# Mutating a nanobody against a DUF5130 family protein

Target, a DUF5130 family protein from Nocardioides: MRGGELGAAERFAIEDAIRTAEQVSRYEFSVFIGRAEGDPHAFATRLHGSLVAPERSVLILVDPTARALEIVTGAIVRSHLTDPEVELTALQMQTSFTEGDLVGGLRRGIQMLADHARGPDILHSEHRG

Starting nanobody, numbered sequentially: EVQLVESGGGLVQAGGSLRLSCAASGFTSSDAGDYWYRQAPGKQRVVVASIFSNGDTDYSNSVKGRFTISRDNAKNTVYLQMNSLKPEDTAVYYCARISGYYGLYDIHWGQGTQVTVSS

Every structure and binding verdict here comes from computed predictions, not measurements.

## Asn54→Gln and Gly103→Leu

The binder's Asn54 (CDR2) has no steady contact, while Gly103 (CDR3) hydrogen-bonds backbone to backbone with target Val31. Do these mutations strengthen binding?

Result: No, predicted binding gets far weaker, and no reliable pose emerges. Leucine may crowd the backbone pairing, though neither mutation is tested alone.

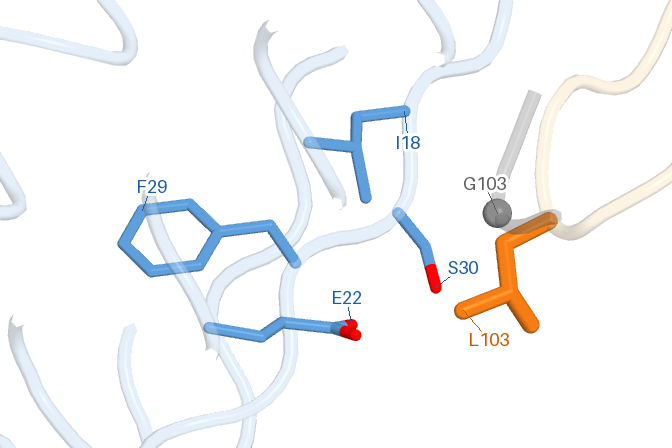
Gly103→Leu near target Ile18, Glu22, Phe29 and Ser30, with the old residue gray, the new orange and the target blue. Here and below, any dashes link polar atoms that lie close in one sampled model; the text counts only contacts that most of the models share.

## Thr57→Ile and Tyr101→Arg

Thr57 (CDR2) lacks a steady partner, and Tyr101 (CDR3) grazes target Glu15. Weaker or stronger: the binder with both mutations?

Result: Stronger, as modelled, and this variant becomes the parent for further mutations. Ile57 brushes target Arg46, Arg101 still only grazes Glu15, and binder Asn54 gains a hydrogen bond to target Gly49's backbone. The benefit may be indirect.

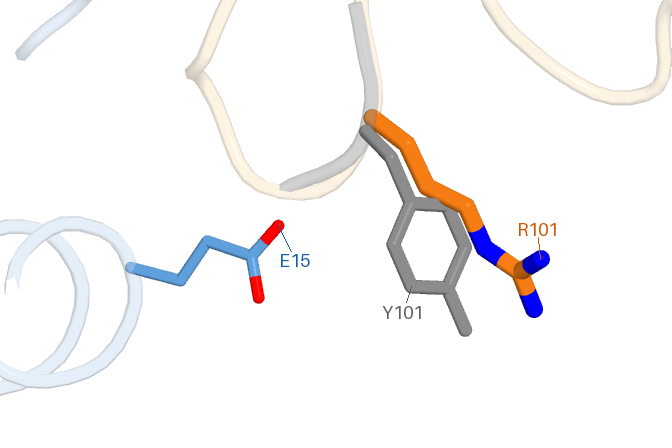
Tyr101→Arg beside target Glu15.

## Tyr105→Ala and Ile107→Met

In CDR3, Tyr105 lies against target Ser30, Phe32 and Leu51 and pairs with the backbone of Val31 and Ile33. Binder Ile107 skims target Phe32. Is this variant a better or a worse binder?

Result: A far worse binder by prediction, with no dependable pose. Losing the tyrosine ring plausibly removes important packing, although methionine may contribute.

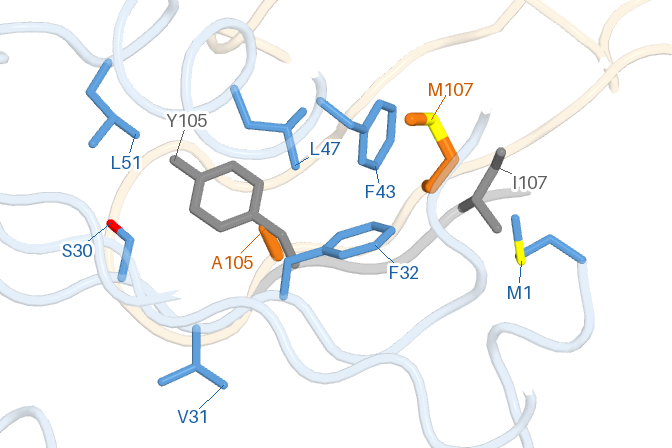
Tyr105→Ala and Ile107→Met, with target residues including Ser30, Phe32 and Leu51.

## Ala32→Leu

Ala32 (CDR1) makes a backbone hydrogen bond to target Ser50. Does leucine tighten the binder's hold?

Result: Yes, it greatly strengthens predicted binding and is carried forward. Leu32 nestles against target Leu47, Ser50 and Leu51, and binder Tyr37 gains a hydrogen bond to target Glu37. Leucine probably fills a hydrophobic patch that alanine cannot reach.

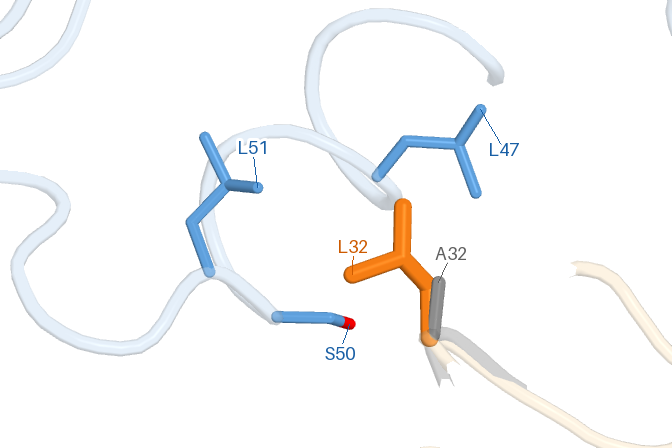
Ala32→Leu beside target Leu47, Ser50 and Leu51.

## Phe52→Asp and Asp58→Glu

In CDR2, Phe52 rests on target Arg46, with which Asp58 forms a salt bridge. Weaker or stronger: this variant?

Result: Weaker, as computed. Both new residues form salt bridges with Arg46, and Asp52 hydrogen-bonds to target Ser50, but several contacts elsewhere disappear. Charge pairing may not repay the loss of nonpolar packing.

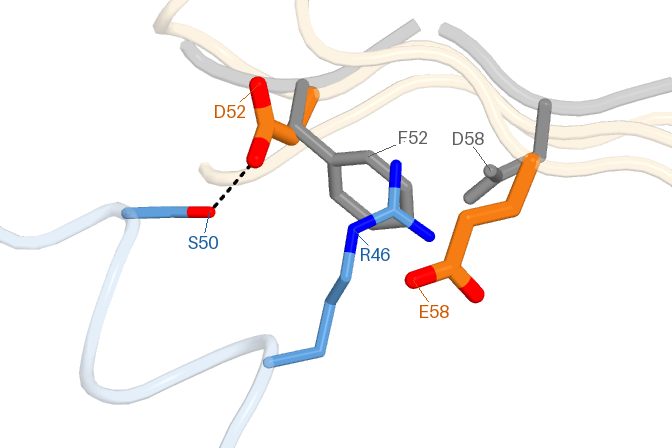
Phe52→Asp and Asp58→Glu beside target Arg46 and Ser50.

## Leu32→Tyr and Tyr35→Asn

In CDR1, Leu32 covers target Leu47, Ser50 and Leu51, while Tyr35 grazes target Phe43. Do these mutations make a better or a worse binder?

Result: A far worse binder in the model. Tyr32 has no steady contact, Asn35 only brushes target Arg46, and the framework contacts rearrange. Tyrosine may be too bulky or polar for leucine's place, though Asn35 could share the blame.

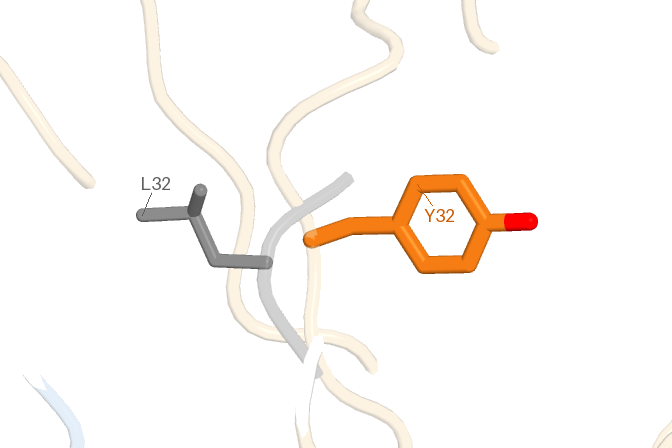
Leu32→Tyr, with the parent laid onto the new pose and no target residue near enough to draw.

## Tyr102→His and Asp106→Trp

In CDR3, Tyr102 leans on target Glu15, and Asp106 forms a salt bridge with target Arg11. Does replacing them strengthen binding?

Result: No, predicted binding stays roughly where it was, and the parent is kept. His102 still meets Glu15, and Trp106 lies against Arg11, where packing perhaps offsets the lost salt bridge.

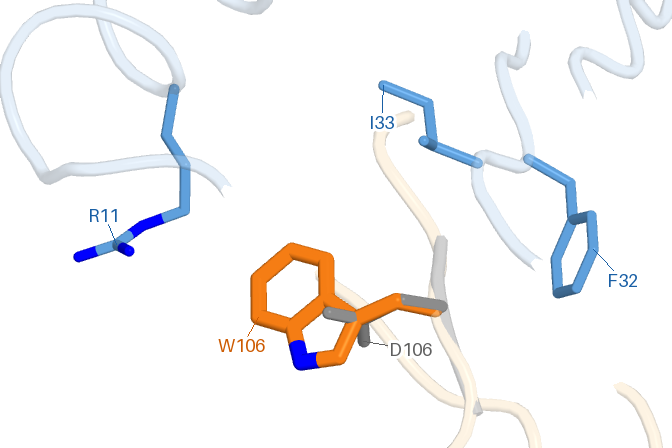
Asp106→Trp near target Arg11, Phe32 and Ile33.

## Ser53→Pro and Asn54→Gly

In CDR2, Ser53 and Asn54 hydrogen-bond to the backbone of target Ser50 and Gly49, respectively, and Asn54 also touches that serine. Weaker or stronger after mutation?

Result: Weaker, by prediction. Pro53 rests against target Ser50, but Gly54 loses contact. Neither new side chain can donate a hydrogen bond, which likely explains the decline.

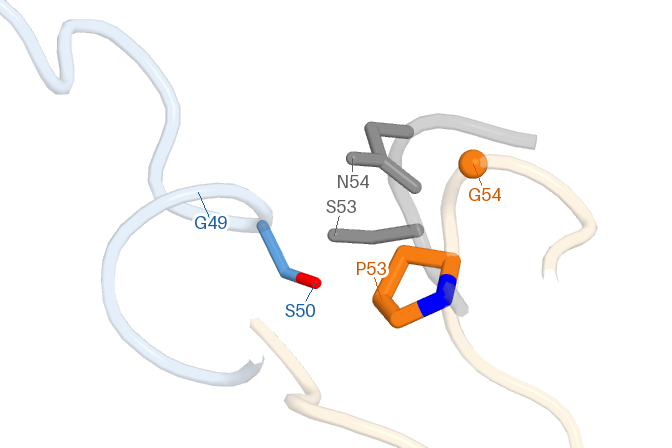
Ser53→Pro and Asn54→Gly beside target Gly49 and Ser50.

## Leu32→Trp and Ile98→Gly

Leu32 occupies the target's Leu47–Leu51 patch, and Ile98 (CDR3) contacts target Phe32, Phe43 and Leu47. Would you judge this variant better or worse?

Result: A far worse predicted binder, which cannot be placed reliably. Tryptophan may overfill the patch while glycine leaves a cavity, but their effects cannot be separated.

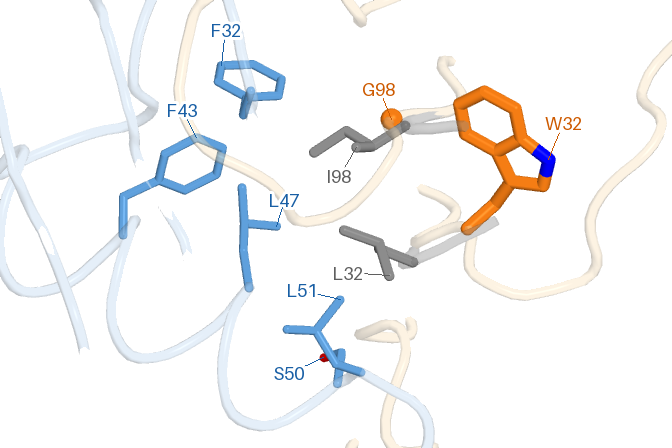
Ile98→Gly and Leu32→Trp laid onto the parent's pose, near target Phe32, Phe43, Leu47 and Leu51.

## Leu32→Phe and Tyr105→Ala

Leu32 sits on the same patch, while Tyr105 covers target Ser30, Val31, Phe32 and Leu51. Do these mutations strengthen the hold?

Result: No, modelled binding gets far weaker. Binder Phe32 reaches target Leu47, Leu51 and Leu59, but Ile98 loses target Leu47. Ala105 keeps only its backbone hydrogen bonds, suggesting that these cannot make up for poorer side-chain fit.

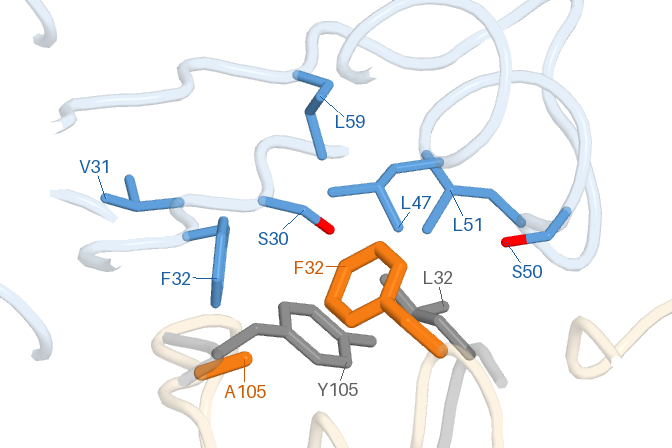
Tyr105→Ala and Leu32→Phe, with target residues including Phe32, Leu47, Leu51 and Leu59.

## Ile98→Val

Ile98 spans target Phe32, Phe43 and Leu47. Weaker or stronger: the binder with valine?

Result: Weaker, as computed. Val98 keeps target Phe32 and Leu47 but loses Phe43. Isoleucine's extra carbon apparently helps fill this hydrophobic cluster.

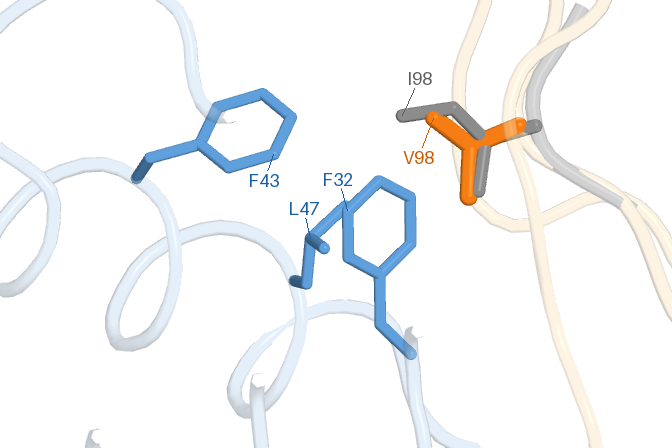
Ile98→Val beside target Phe32, Phe43 and Leu47.

## Asp56→Tyr and Asp58→Asn

In CDR2, Asp56 skims target Arg46, and Asp58 forms a salt bridge with it. Does a better or a worse binder follow?

Result: A worse binder, by prediction. Tyr56 lies against Arg46, while Asn58 merely grazes target Glu37. Removing both negative charges probably leaves the arginine poorly compensated.

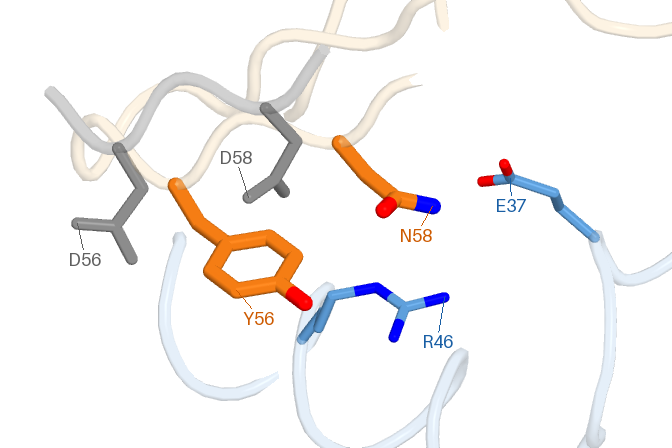
Asp58→Asn and Asp56→Tyr near target Glu37 and Arg46.

## Leu32→Phe and Tyr102→Phe

Leu32 meets target Leu47, Ser50 and Leu51, and Tyr102 meets target Glu15. Do two phenylalanines strengthen binding?

Result: No, predicted binding gets far weaker. Phe102 retains Glu15, but binder Phe32 again reaches target Leu59, and Tyr105 loses target Leu51. Since position 102 appears to tolerate histidine, crowding at position 32 is the likelier cause.

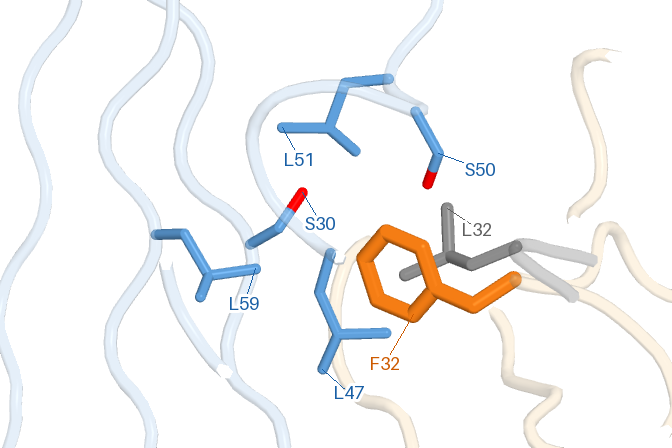
Leu32→Phe near target Leu47, Ser50, Leu51 and Leu59.

## Ser53→Asn and Ile107→Trp

Ser53 hydrogen-bonds to target Ser50's backbone, and Ile107 scarcely reaches target Phe32. Weaker or stronger: the binder with this pair?

Result: Stronger in the model, making this the new parent. Asn53 keeps the bond and adds packing. Trp107 lies against target Phe32 and Phe43 and hydrogen-bonds to target Arg35's backbone. Target Arg46 trades its Asp58 salt bridge for hydrogen bonds with binder Tyr35 and Ser50. Tryptophan's broad ring plausibly helps, though neither mutation is isolated.

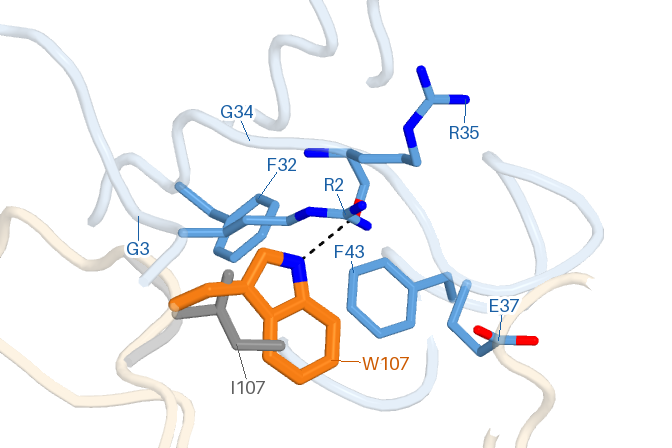
Ile107→Trp, with target residues including Phe32, Arg35 and Phe43.

## Phe52→Leu and Ser99→Ile

Phe52 now touches target Arg46 and Leu47, while Ser99 (CDR3) has no steady partner. Is this variant better or worse?

Result: Neither; predicted binding stays comparable, and the parent remains. Leu52 contacts target Arg46 and Ser50, and Ile99 finds no partner. Nonpolar bulk may matter more than aromaticity at position 52.

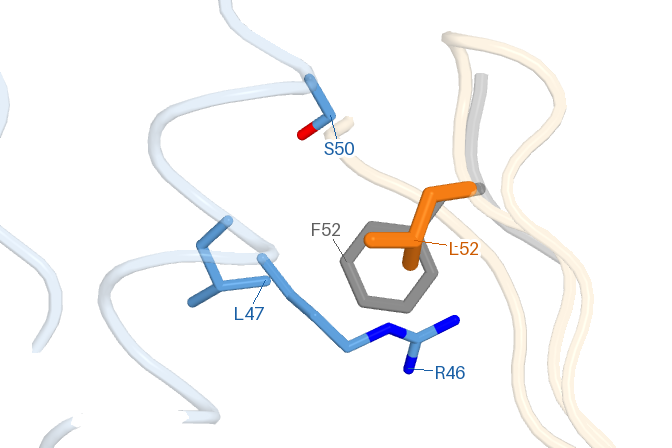
Phe52→Leu beside target Arg46, Leu47 and Ser50.

## Asp58→Tyr and Tyr105→Phe

Asp58 now only brushes target Arg46, while Tyr105 covers target Ser30, Phe32 and Leu51. Do these mutations strengthen the hold?

Result: No, computed binding stays about level, so the parent stands. Tyr58 also just brushes Arg46. Phe105 loses Leu51 but keeps the other packing and the backbone pairing, suggesting that the hydroxyl is dispensable.

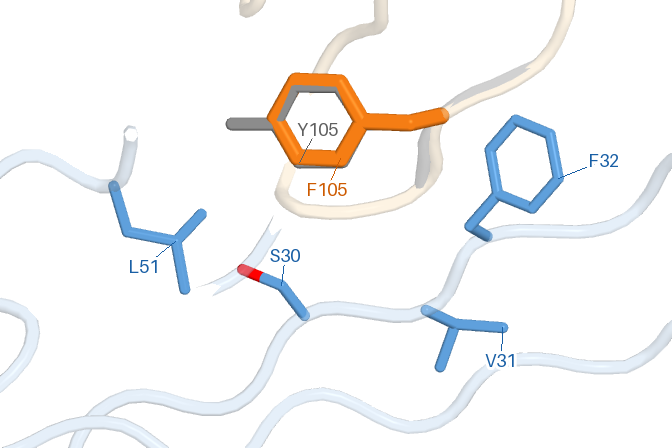
Tyr105→Phe beside target Ser30, Val31, Phe32 and Leu51.

## What this target wants

The best design carries Ala32→Leu, Ser53→Asn, Thr57→Ile, Tyr101→Arg and Ile107→Trp, and is predicted to bind far better than the start.

Final sequence: EVQLVESGGGLVQAGGSLRLSCAASGFTSSDLGDYWYRQAPGKQRVVVASIFNNGDIDYSNSVKGRFTISRDNAKNTVYLQMNSLKPEDTAVYYCARISGRYGLYDWHWGQGTQVTVSS

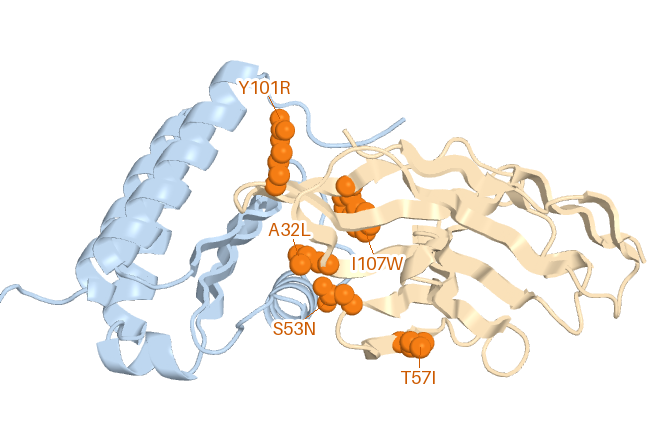
The final complex, with the target pale blue, the binder pale orange and mutated side chains as orange spheres.

The predictions favor a CDR3 that pairs its backbone with target Val31 and Ile33, using glycine at 103 and an aromatic residue at 105. Between them, Leu104, never varied, packs against the target's helix and strand. For the hydrophobic surface of target Phe32, Phe43, Leu47 and Leu51, they favor binder Leu32, Ile98 and probably Trp107.

In CDR2, they favor a nonpolar residue at 52, hydrogen-bond donors at 53 and 54, and an acidic partner for target Arg46, supplied in the final design by Asp56.

They disfavor aromatics at binder position 32, smaller side chains at 98 or 105, bulk at 103, and removing both acids at 56 and 58, although most of these lessons rest on paired mutations.